# Reading an Antibody Interface on a Muconolactone Isomerase Domain-Containing Protein

The target is a muconolactone isomerase domain-containing protein from Bacteroidota, and the binder is an antibody Fv, made of one heavy-chain and one light-chain variable domain.

Target sequence: MNRIAVLITMHFDNSKGNFEELRQKEMAHIMNWKENELLDGFFIKSDKDGAMIIFKNIPLQDVVKKVEALPFYPYMQEVRYLNFDKIF

Starting design: VH: QVQLVQSGAEVKKPGSSVKVSCKASGGSFSDYDISWVRQAPGQGLEWMGGIIPISGRANYAQKFQGRVTITADESTSTAYMELSSLRSEDTAVYYCARGSPQSPLSLGIWGQGTMVTVSS VL: DIQMTQSPSTLSASVGDRVTITCRASRDILVLLAWYQQKPGKAPKLLIYLTDRLESGVPSRFSGSGSGTEFTLTISSLQPDDFATYYCQQVLSRYSRTFGGGTKVEIK

Predicted complex (target, then binder):
Amino acid sequence: MNRIAVLITMHFDNSKGNFEELRQKEMAHIMNWKENELLDGFFIKSDKDGAMIIFKNIPLQDVVKKVEALPFYPYMQEVRYLNFDKIF
Amino acid sequence: QVQLVQSGAEVKKPGSSVKVSCKASGGSFSDYDISWVRQAPGQGLEWMGGIIPISGRANYAQKFQGRVTITADESTSTAYMELSSLRSEDTAVYYCARGSPQSPLSLGIWGQGTMVTVSS
Amino acid sequence: DIQMTQSPSTLSASVGDRVTITCRASRDILVLLAWYQQKPGKAPKLLIYLTDRLESGVPSRFSGSGSGTEFTLTISSLQPDDFATYYCQQVLSRYSRTFGGGTKVEIK
Repeated sequence: MNRIAVLITMHFDNSKGNFEELRQKEMAHIMNWKENELLDGFFIKSDKDGAMIIFKNIPLQDVVKKVEALPFYPYMQEVRYLNFDKIF
Repeated sequence: QVQLVQSGAEVKKPGSSVKVSCKASGGSFSDYDISWVRQAPGQGLEWMGGIIPISGRANYAQKFQGRVTITADESTSTAYMELSSLRSEDTAVYYCARGSPQSPLSLGIWGQGTMVTVSS
Repeated sequence: DIQMTQSPSTLSASVGDRVTITCRASRDILVLLAWYQQKPGKAPKLLIYLTDRLESGVPSRFSGSGSGTEFTLTISSLQPDDFATYYCQQVLSRYSRTFGGGTKVEIK
């Protein structure tokens, strides 16, 4: 079964604005994906400067579009996409 | 309709610096990638670097690291590219371009270009 | 540092011909590739993003394919308006977005 892991790092020093509103909008996207069975996992880094998102049932090009549409995308320092075949 | 309007042509001496401006109008600025791309006469396109204005972080192609500075002013919707220690091989048209809504790292909207001539 | 090798550097074709341009990446760039068209004296124009997605307003005779390290741009039936230079660009990350060397399409 095909899976796509997205590894995200953020860089948030000296940023402007209220990040709590952005975070809530971002979580709404994540929850929508979970409700549509597009996620196999969502992990936030312990120091809060990144995340890992595991997608299922969606081709890579659409994963890229979904990540690039996230409210925090302008603050993502690095985004890596990794293709996996789920063995078990 | 989003437009990018660049500052006018410049003639510079070797060793000097040039600063080109790129003003956005008719659309979003702060959360889109603004890249700088140059093209020497008769040559191909060369990505120099870019910035997403709301993050304030610029990224530079390794070839230009140390000579180029890219900045953005959100209040005026204007991006700037400054290239220092100019040489004759820096003679080129310099474009600014904005990311596409559908693919932010792909350059969907382009300025008209700014000719920079470096001559002794 | 990802090198993009584009071929051919120049091609001549007649109106109505099927034209194919190739682009090769020095390492895996997944599907993160864009194609641009540039006419003399004009800024480049985005044609295709994410390998095979047409930018709004781009005619359907343009198509893209590929993944990993090998990519193609195809013009199914060349029109007079398609006389131009075409560039690929890898967009794997914000830090490096290298263009190919370009392919000049000349109308024969």

Residues are numbered sequentially along each chain. Structures and binding effects alike are computed here; none has been measured in a laboratory.

## The site and the starting contacts

The site combines a helical stretch of the target (L60, Q61, V64, K65, E68), a turn around Y73, P74 and Y75, and a strand running from Q77 to Y81. It offers greasy patches beside charged side chains, so a good binder has to satisfy both.

In the starting model, the heavy chain covers the turn: I52 and I54 of CDR-H2 pack on P74 and Y75, while CDR-H3 reaches K65 and E68. The light chain covers the helix, with L30, V31 and L32 of CDR-L1 and L50, D52 and R53 of CDR-L2. From CDR-L3, R94 and Y95 reach toward the turn and the strand.

Each candidate below is built on the running best and compared with it. At first, the running best is the starting design.

## CDR-H3 over the helix

The first candidate carries heavy-chain P104->V. It scores far below the starting design, which stays the running best. P104 packs on target E68 and Y73. The variant's complex cannot be modelled with confidence, so valine's own contacts are unknown. Valine is as uncharged as proline and offers E68 nothing new, but the contacts don't explain so large a fall.

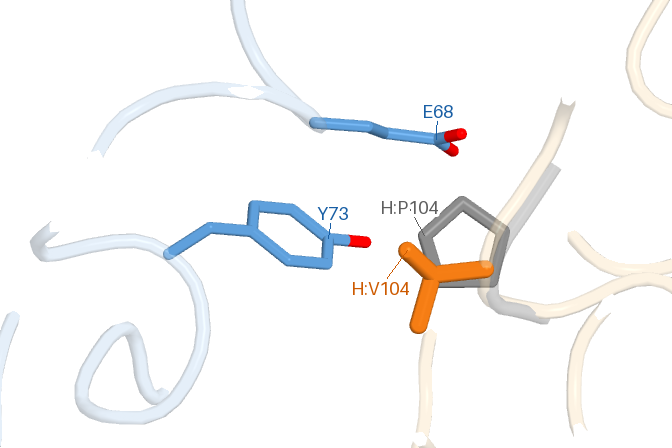
Heavy-chain P104->V beside target E68 and Y73, with the old side chain in gray, the new one in orange and the target residues in blue. Only one of the repeated predictions is pictured each time, with dashes for its possible hydrogen bonds; the text counts only contacts that most of the models share.

The next candidate has heavy-chain Q102->L. By the model it is much less likely to bind, and the running best is unchanged. Q102 hydrogen-bonds to target K65. No trustworthy placement emerges for the leucine, but its side chain cannot form hydrogen bonds, and a greasy group probably suits a charged lysine poorly.

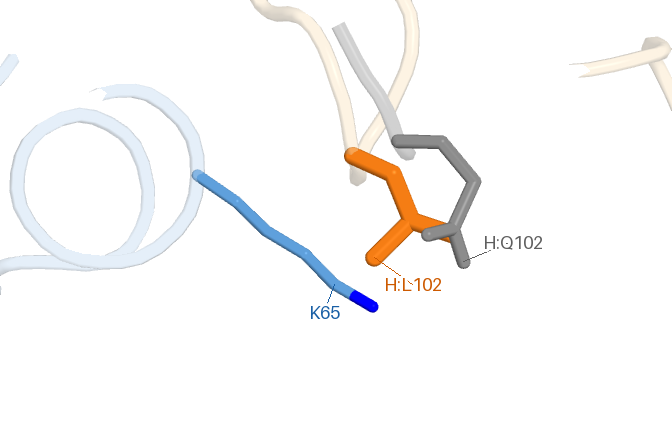
Heavy-chain Q102->L near target K65.

## CDR-L2 and CDR-L1 on the helix, and CDR-L3 at the turn

Now take light-chain L50->Q. Predicted affinity falls sharply, and the starting design is kept. L50 does two jobs: its backbone hydrogen-bonds to target Q61, and its side chain packs on V64 and K65. The pose with glutamine is uncertain. A likely reason for the drop is that a polar side chain is a poorer partner for V64 than leucine is.

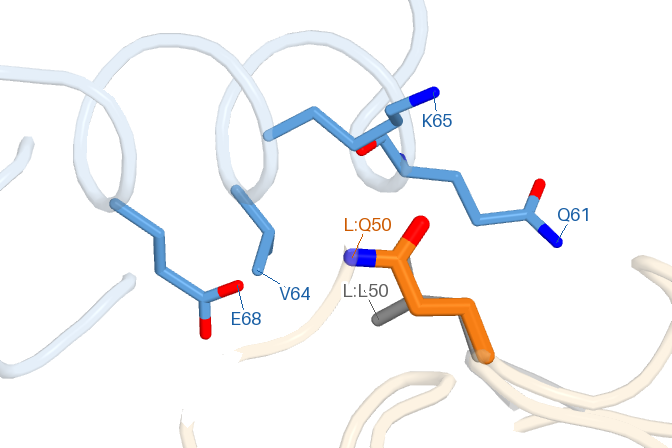
Light-chain L50->Q, laid onto the earlier design's pose, with target Q61, V64, K65 and E68.

Light-chain L32->Y puts a large aromatic ring where a leucine was. The candidate is expected to be a far weaker binder, and the running best stands. L32 packs on target V64, and the model does not settle on a clear position for the tyrosine. Its extra bulk may be hard to fit against the helix.

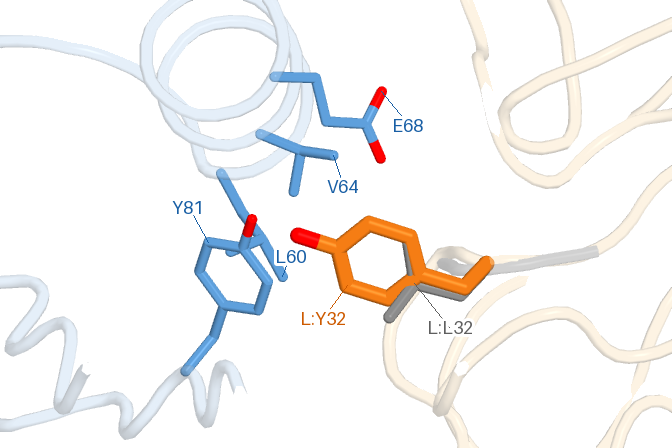
Light-chain L32->Y, laid onto the earlier design's pose, with target L60, V64, E68 and Y81.

Light-chain T51->S is a small trim within CDR-L2. It is predicted to be about neutral and is not carried forward. T51 has no steady contact with the target, and S51 only grazes Q61. With so little touching the target before or after, a small effect is what one would expect.

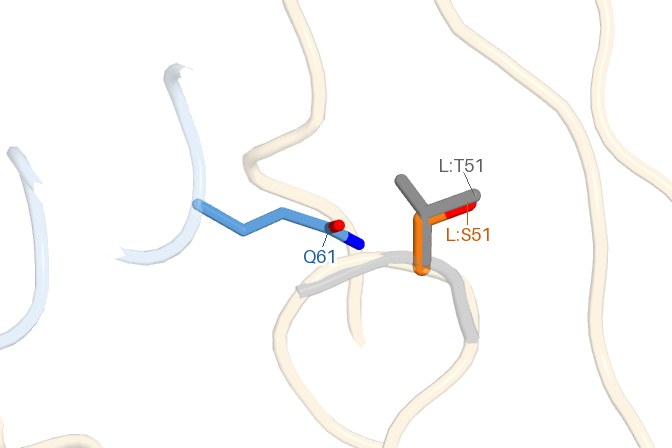
Light-chain T51->S near target Q61.

The next candidate pairs two substitutions, light-chain L30->H and light-chain R94->V. Together they are predicted to be strongly deleterious, so the starting design remains in place. L30 packs on target L60 and Y81, while the R94 side chain hydrogen-bonds to the backbone of Y73 and M76. Neither new residue is placed reliably. Valine cannot make R94's hydrogen bonds, which may contribute, but the pair does not show how the loss divides between the two positions.

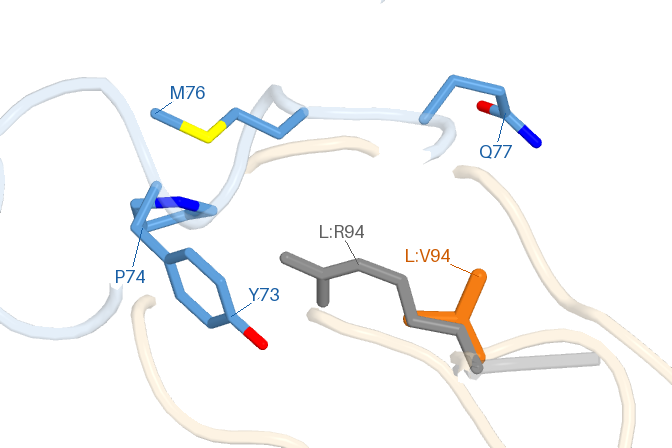
Light-chain R94->V, laid onto the earlier design's pose, with target Y73, P74, M76 and Q77.

## The heavy chain at the turn, and CDR-L1 again

Another double follows: heavy-chain S55->I with heavy-chain P104->W. It scores far below the running best and is set aside. S55 makes only marginal contact with target P74 and Y75, whereas P104 packs on E68 and Y73. Both replacements are larger and greasier, and the model is unsure where either one sits. Excess bulk is a possible cause, though the blame cannot be assigned to one of them.

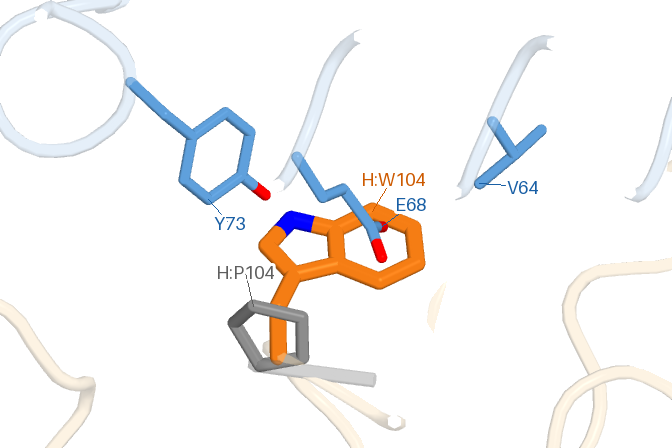
Heavy-chain P104->W, laid onto the earlier design's pose, with target V64, E68 and Y73.

Light-chain L30->V tests position 30 alone. The model rates this candidate much less likely to bind, and the starting design is still the one to beat. L30 packs on target L60 and Y81. Valine is also hydrophobic but shorter, so it may not fill the same space; its pose is too uncertain to check.

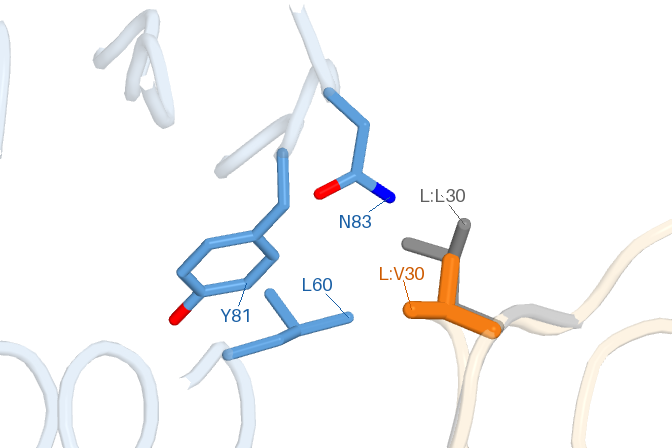
Light-chain L30->V, laid onto the earlier design's pose, with target L60, Y81 and N83.

Heavy-chain I52->V is a similarly modest trim, this time in CDR-H2. It is predicted to be beneficial, by a plain margin, and becomes the new running best. Both I52 and V52 pack on target P74, so the local contact hardly changes. Elsewhere, heavy-chain N59 gains a hydrogen bond to target Q77, and light-chain Y95 gives up its hydrogen bond to the backbone of that same residue. This exchange doesn't clearly explain the gain.

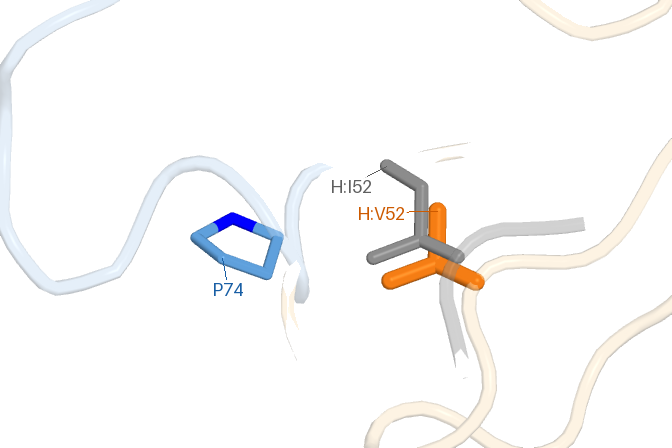
Heavy-chain I52->V against target P74.

## CDR-L3 at the strand, and CDR-H3 revisited

On the V52 background, light-chain Y95->P is tried. Predicted affinity drops a long way, and the V52 design is retained. In this running best, Y95 packs on target E78. Proline lacks both the aromatic ring and the hydroxyl group, so it probably offers less to the strand, although the modelled pose is not dependable enough to show what it does instead.

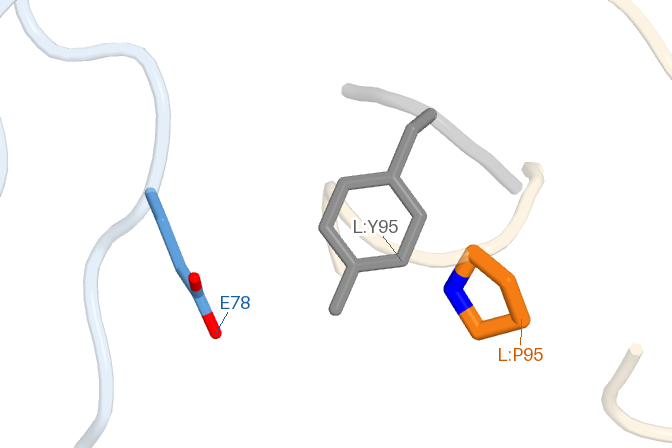
Light-chain Y95->P, laid onto the earlier design's pose, with target E78.

Heavy-chain Q102->L returns, now joined by light-chain L30->E. The double is expected to be a much weaker binder, and the V52 design holds its place. Q102 hydrogen-bonds to target K65, and L30 packs on Y81; the replacements have no settled positions. Leucine at 102 also does badly alone, on the starting design. Glutamate brings a charge to a greasy contact, which is plausibly unfavorable, but its share cannot be separated here.

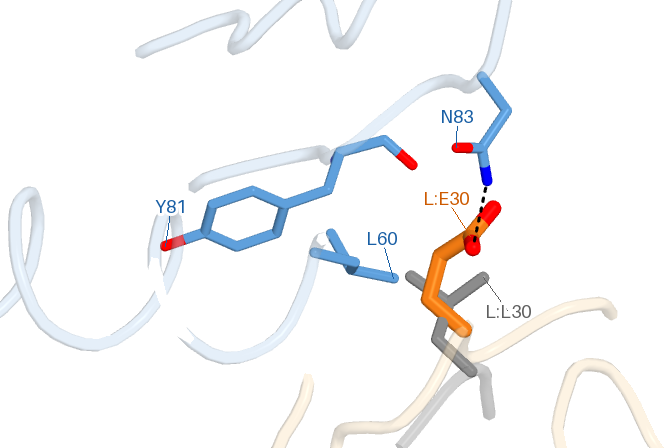
Light-chain L30->E near target L60, Y81 and N83.

Heavy-chain P104->R brings a positive charge to a position already seen with valine and tryptophan. This candidate scores far above the V52 design and replaces it as the running best. P104 packs on target E68 and Y73. R104 keeps that packing, and its backbone adds a hydrogen bond to E68. Opposite charges on arginine and glutamate probably help as well. Light-chain L50 also gains packing on Q61, while heavy-chain N59 loses its hydrogen bond to Q77.

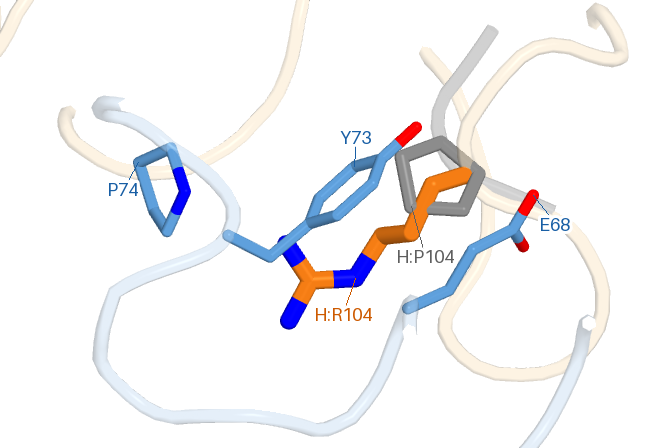
Heavy-chain P104->R with target E68, Y73 and P74.

## CDR-L1, then CDR-H1 with CDR-H2, then CDR-H3

Light-chain L30->Q is built on the R104 design. The model calls it roughly neutral, and leucine is kept. L30 packs on target L60 and Y81. Q30 does the same, and its side chain adds a hydrogen bond to the backbone of Y81; heavy-chain N59 regains its bond to Q77. Even so, there is no clear gain. Glutamine's length is close to leucine's, which may be why the packing survives.

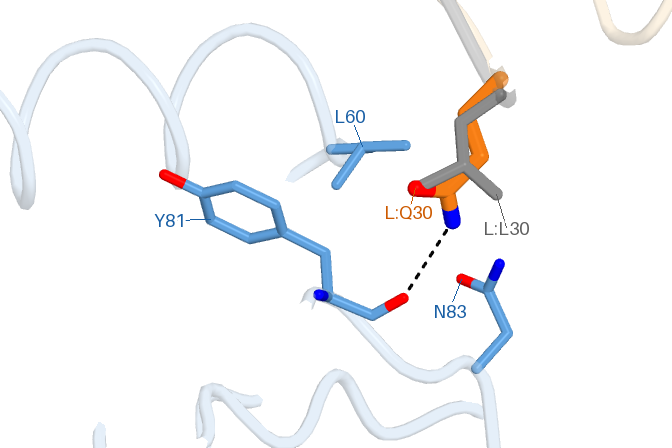
Light-chain L30->Q with target L60, Y81 and N83.

The next double is heavy-chain D31->T with heavy-chain R57->L. It is predicted to be plainly beneficial, and both substitutions are carried forward in a new running best. At position 31, both aspartate and threonine pack on target P74. At position 57, arginine packs on H11, whereas leucine packs on H11 and Q77. Heavy-chain S55 also gains a side-chain hydrogen bond to the backbone of P74. The added contacts may well help, but the two substitutions are never tested apart.

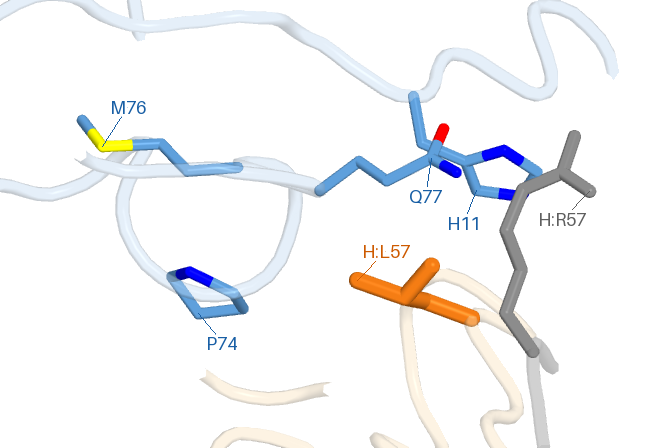
Heavy-chain R57->L with target H11, P74, M76 and Q77.

Heavy-chain Q102->S gives CDR-H3 a shorter polar residue. It is predicted to bind about as well as the running best, which keeps Q102. The glutamine hydrogen-bonds to target K65, while S102 scarcely reaches it. That bond therefore seems not to be essential in the model. Serine is still polar, which may be why it is tolerated where leucine is not.

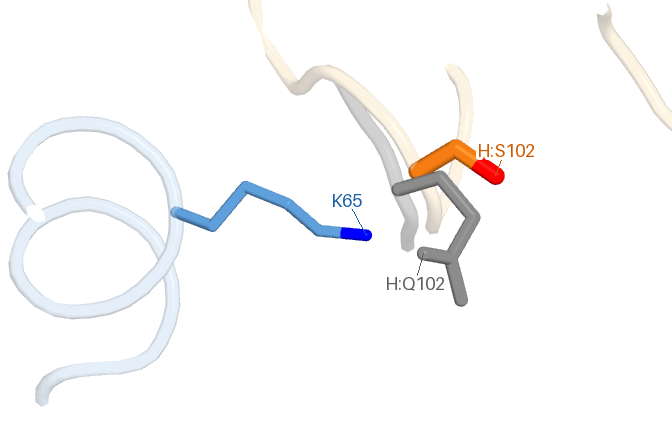
Heavy-chain Q102->S near target K65.

## The final design

The overall best carries four heavy-chain substitutions, D31->T, I52->V, R57->L and P104->R, on an unchanged light chain. It is predicted to bind far better than the starting design, through a confidently modelled interface.

Final design: VH: QVQLVQSGAEVKKPGSSVKVSCKASGGSFSTYDISWVRQAPGQGLEWMGGIVPISGLANYAQKFQGRVTITADESTSTAYMELSSLRSEDTAVYYCARGSPQSRLSLGIWGQGTMVTVSS VL: DIQMTQSPSTLSASVGDRVTITCRASRDILVLLAWYQQKPGKAPKLLIYLTDRLESGVPSRFSGSGSGTEFTLTISSLQPDDFATYYCQQVLSRYSRTFGGGTKVEIK

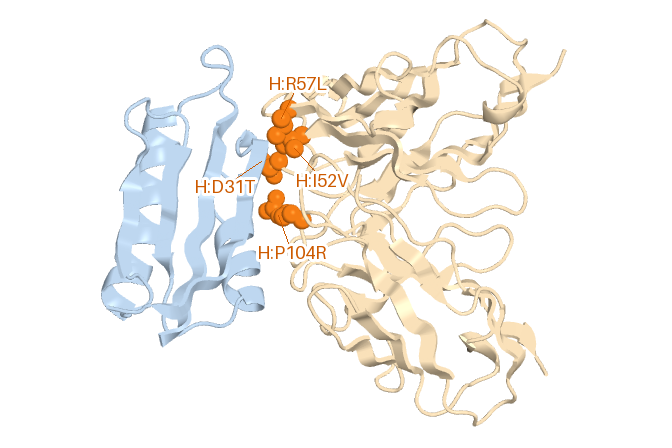
The whole final complex, with the target in pale blue, the binder in pale orange and the side chains that differ from the start as orange spheres.

## What this target wants from a binder

On the heavy chain, the predictions favor arginine at 104, beside E68 and Y73. Valine there does badly alone, and tryptophan does badly alongside S55->I. Position 102, facing K65, favors a polar residue: glutamine and serine score alike, while leucine is best avoided. Around P74, valine at 52 is favored over isoleucine. Threonine at 31 and leucine at 57 are favored as a pair, with their separate values unknown. Serine at 55 is worth keeping for its hydrogen bond to P74, though isoleucine there was tried only in a losing double.

On the light chain, the predictions favor leucine at 50 and 32, where it packs against the helix; glutamine at 50 and tyrosine at 32 are poor choices. Position 30 needs reach more than greasiness, since leucine and glutamine score alike and valine falls far behind. Histidine and glutamate also look risky there, but were seen only in doubles. Tyrosine at 95 is favored over proline for its contact with E78. Arginine at 94 holds the backbone of Y73 and M76 and is prudent to keep, although its replacement was never tested alone.

Light-chain V31, D52 and R53 and heavy-chain I54 also touch the target in the final model. None was varied, so their importance is inferred from contacts only.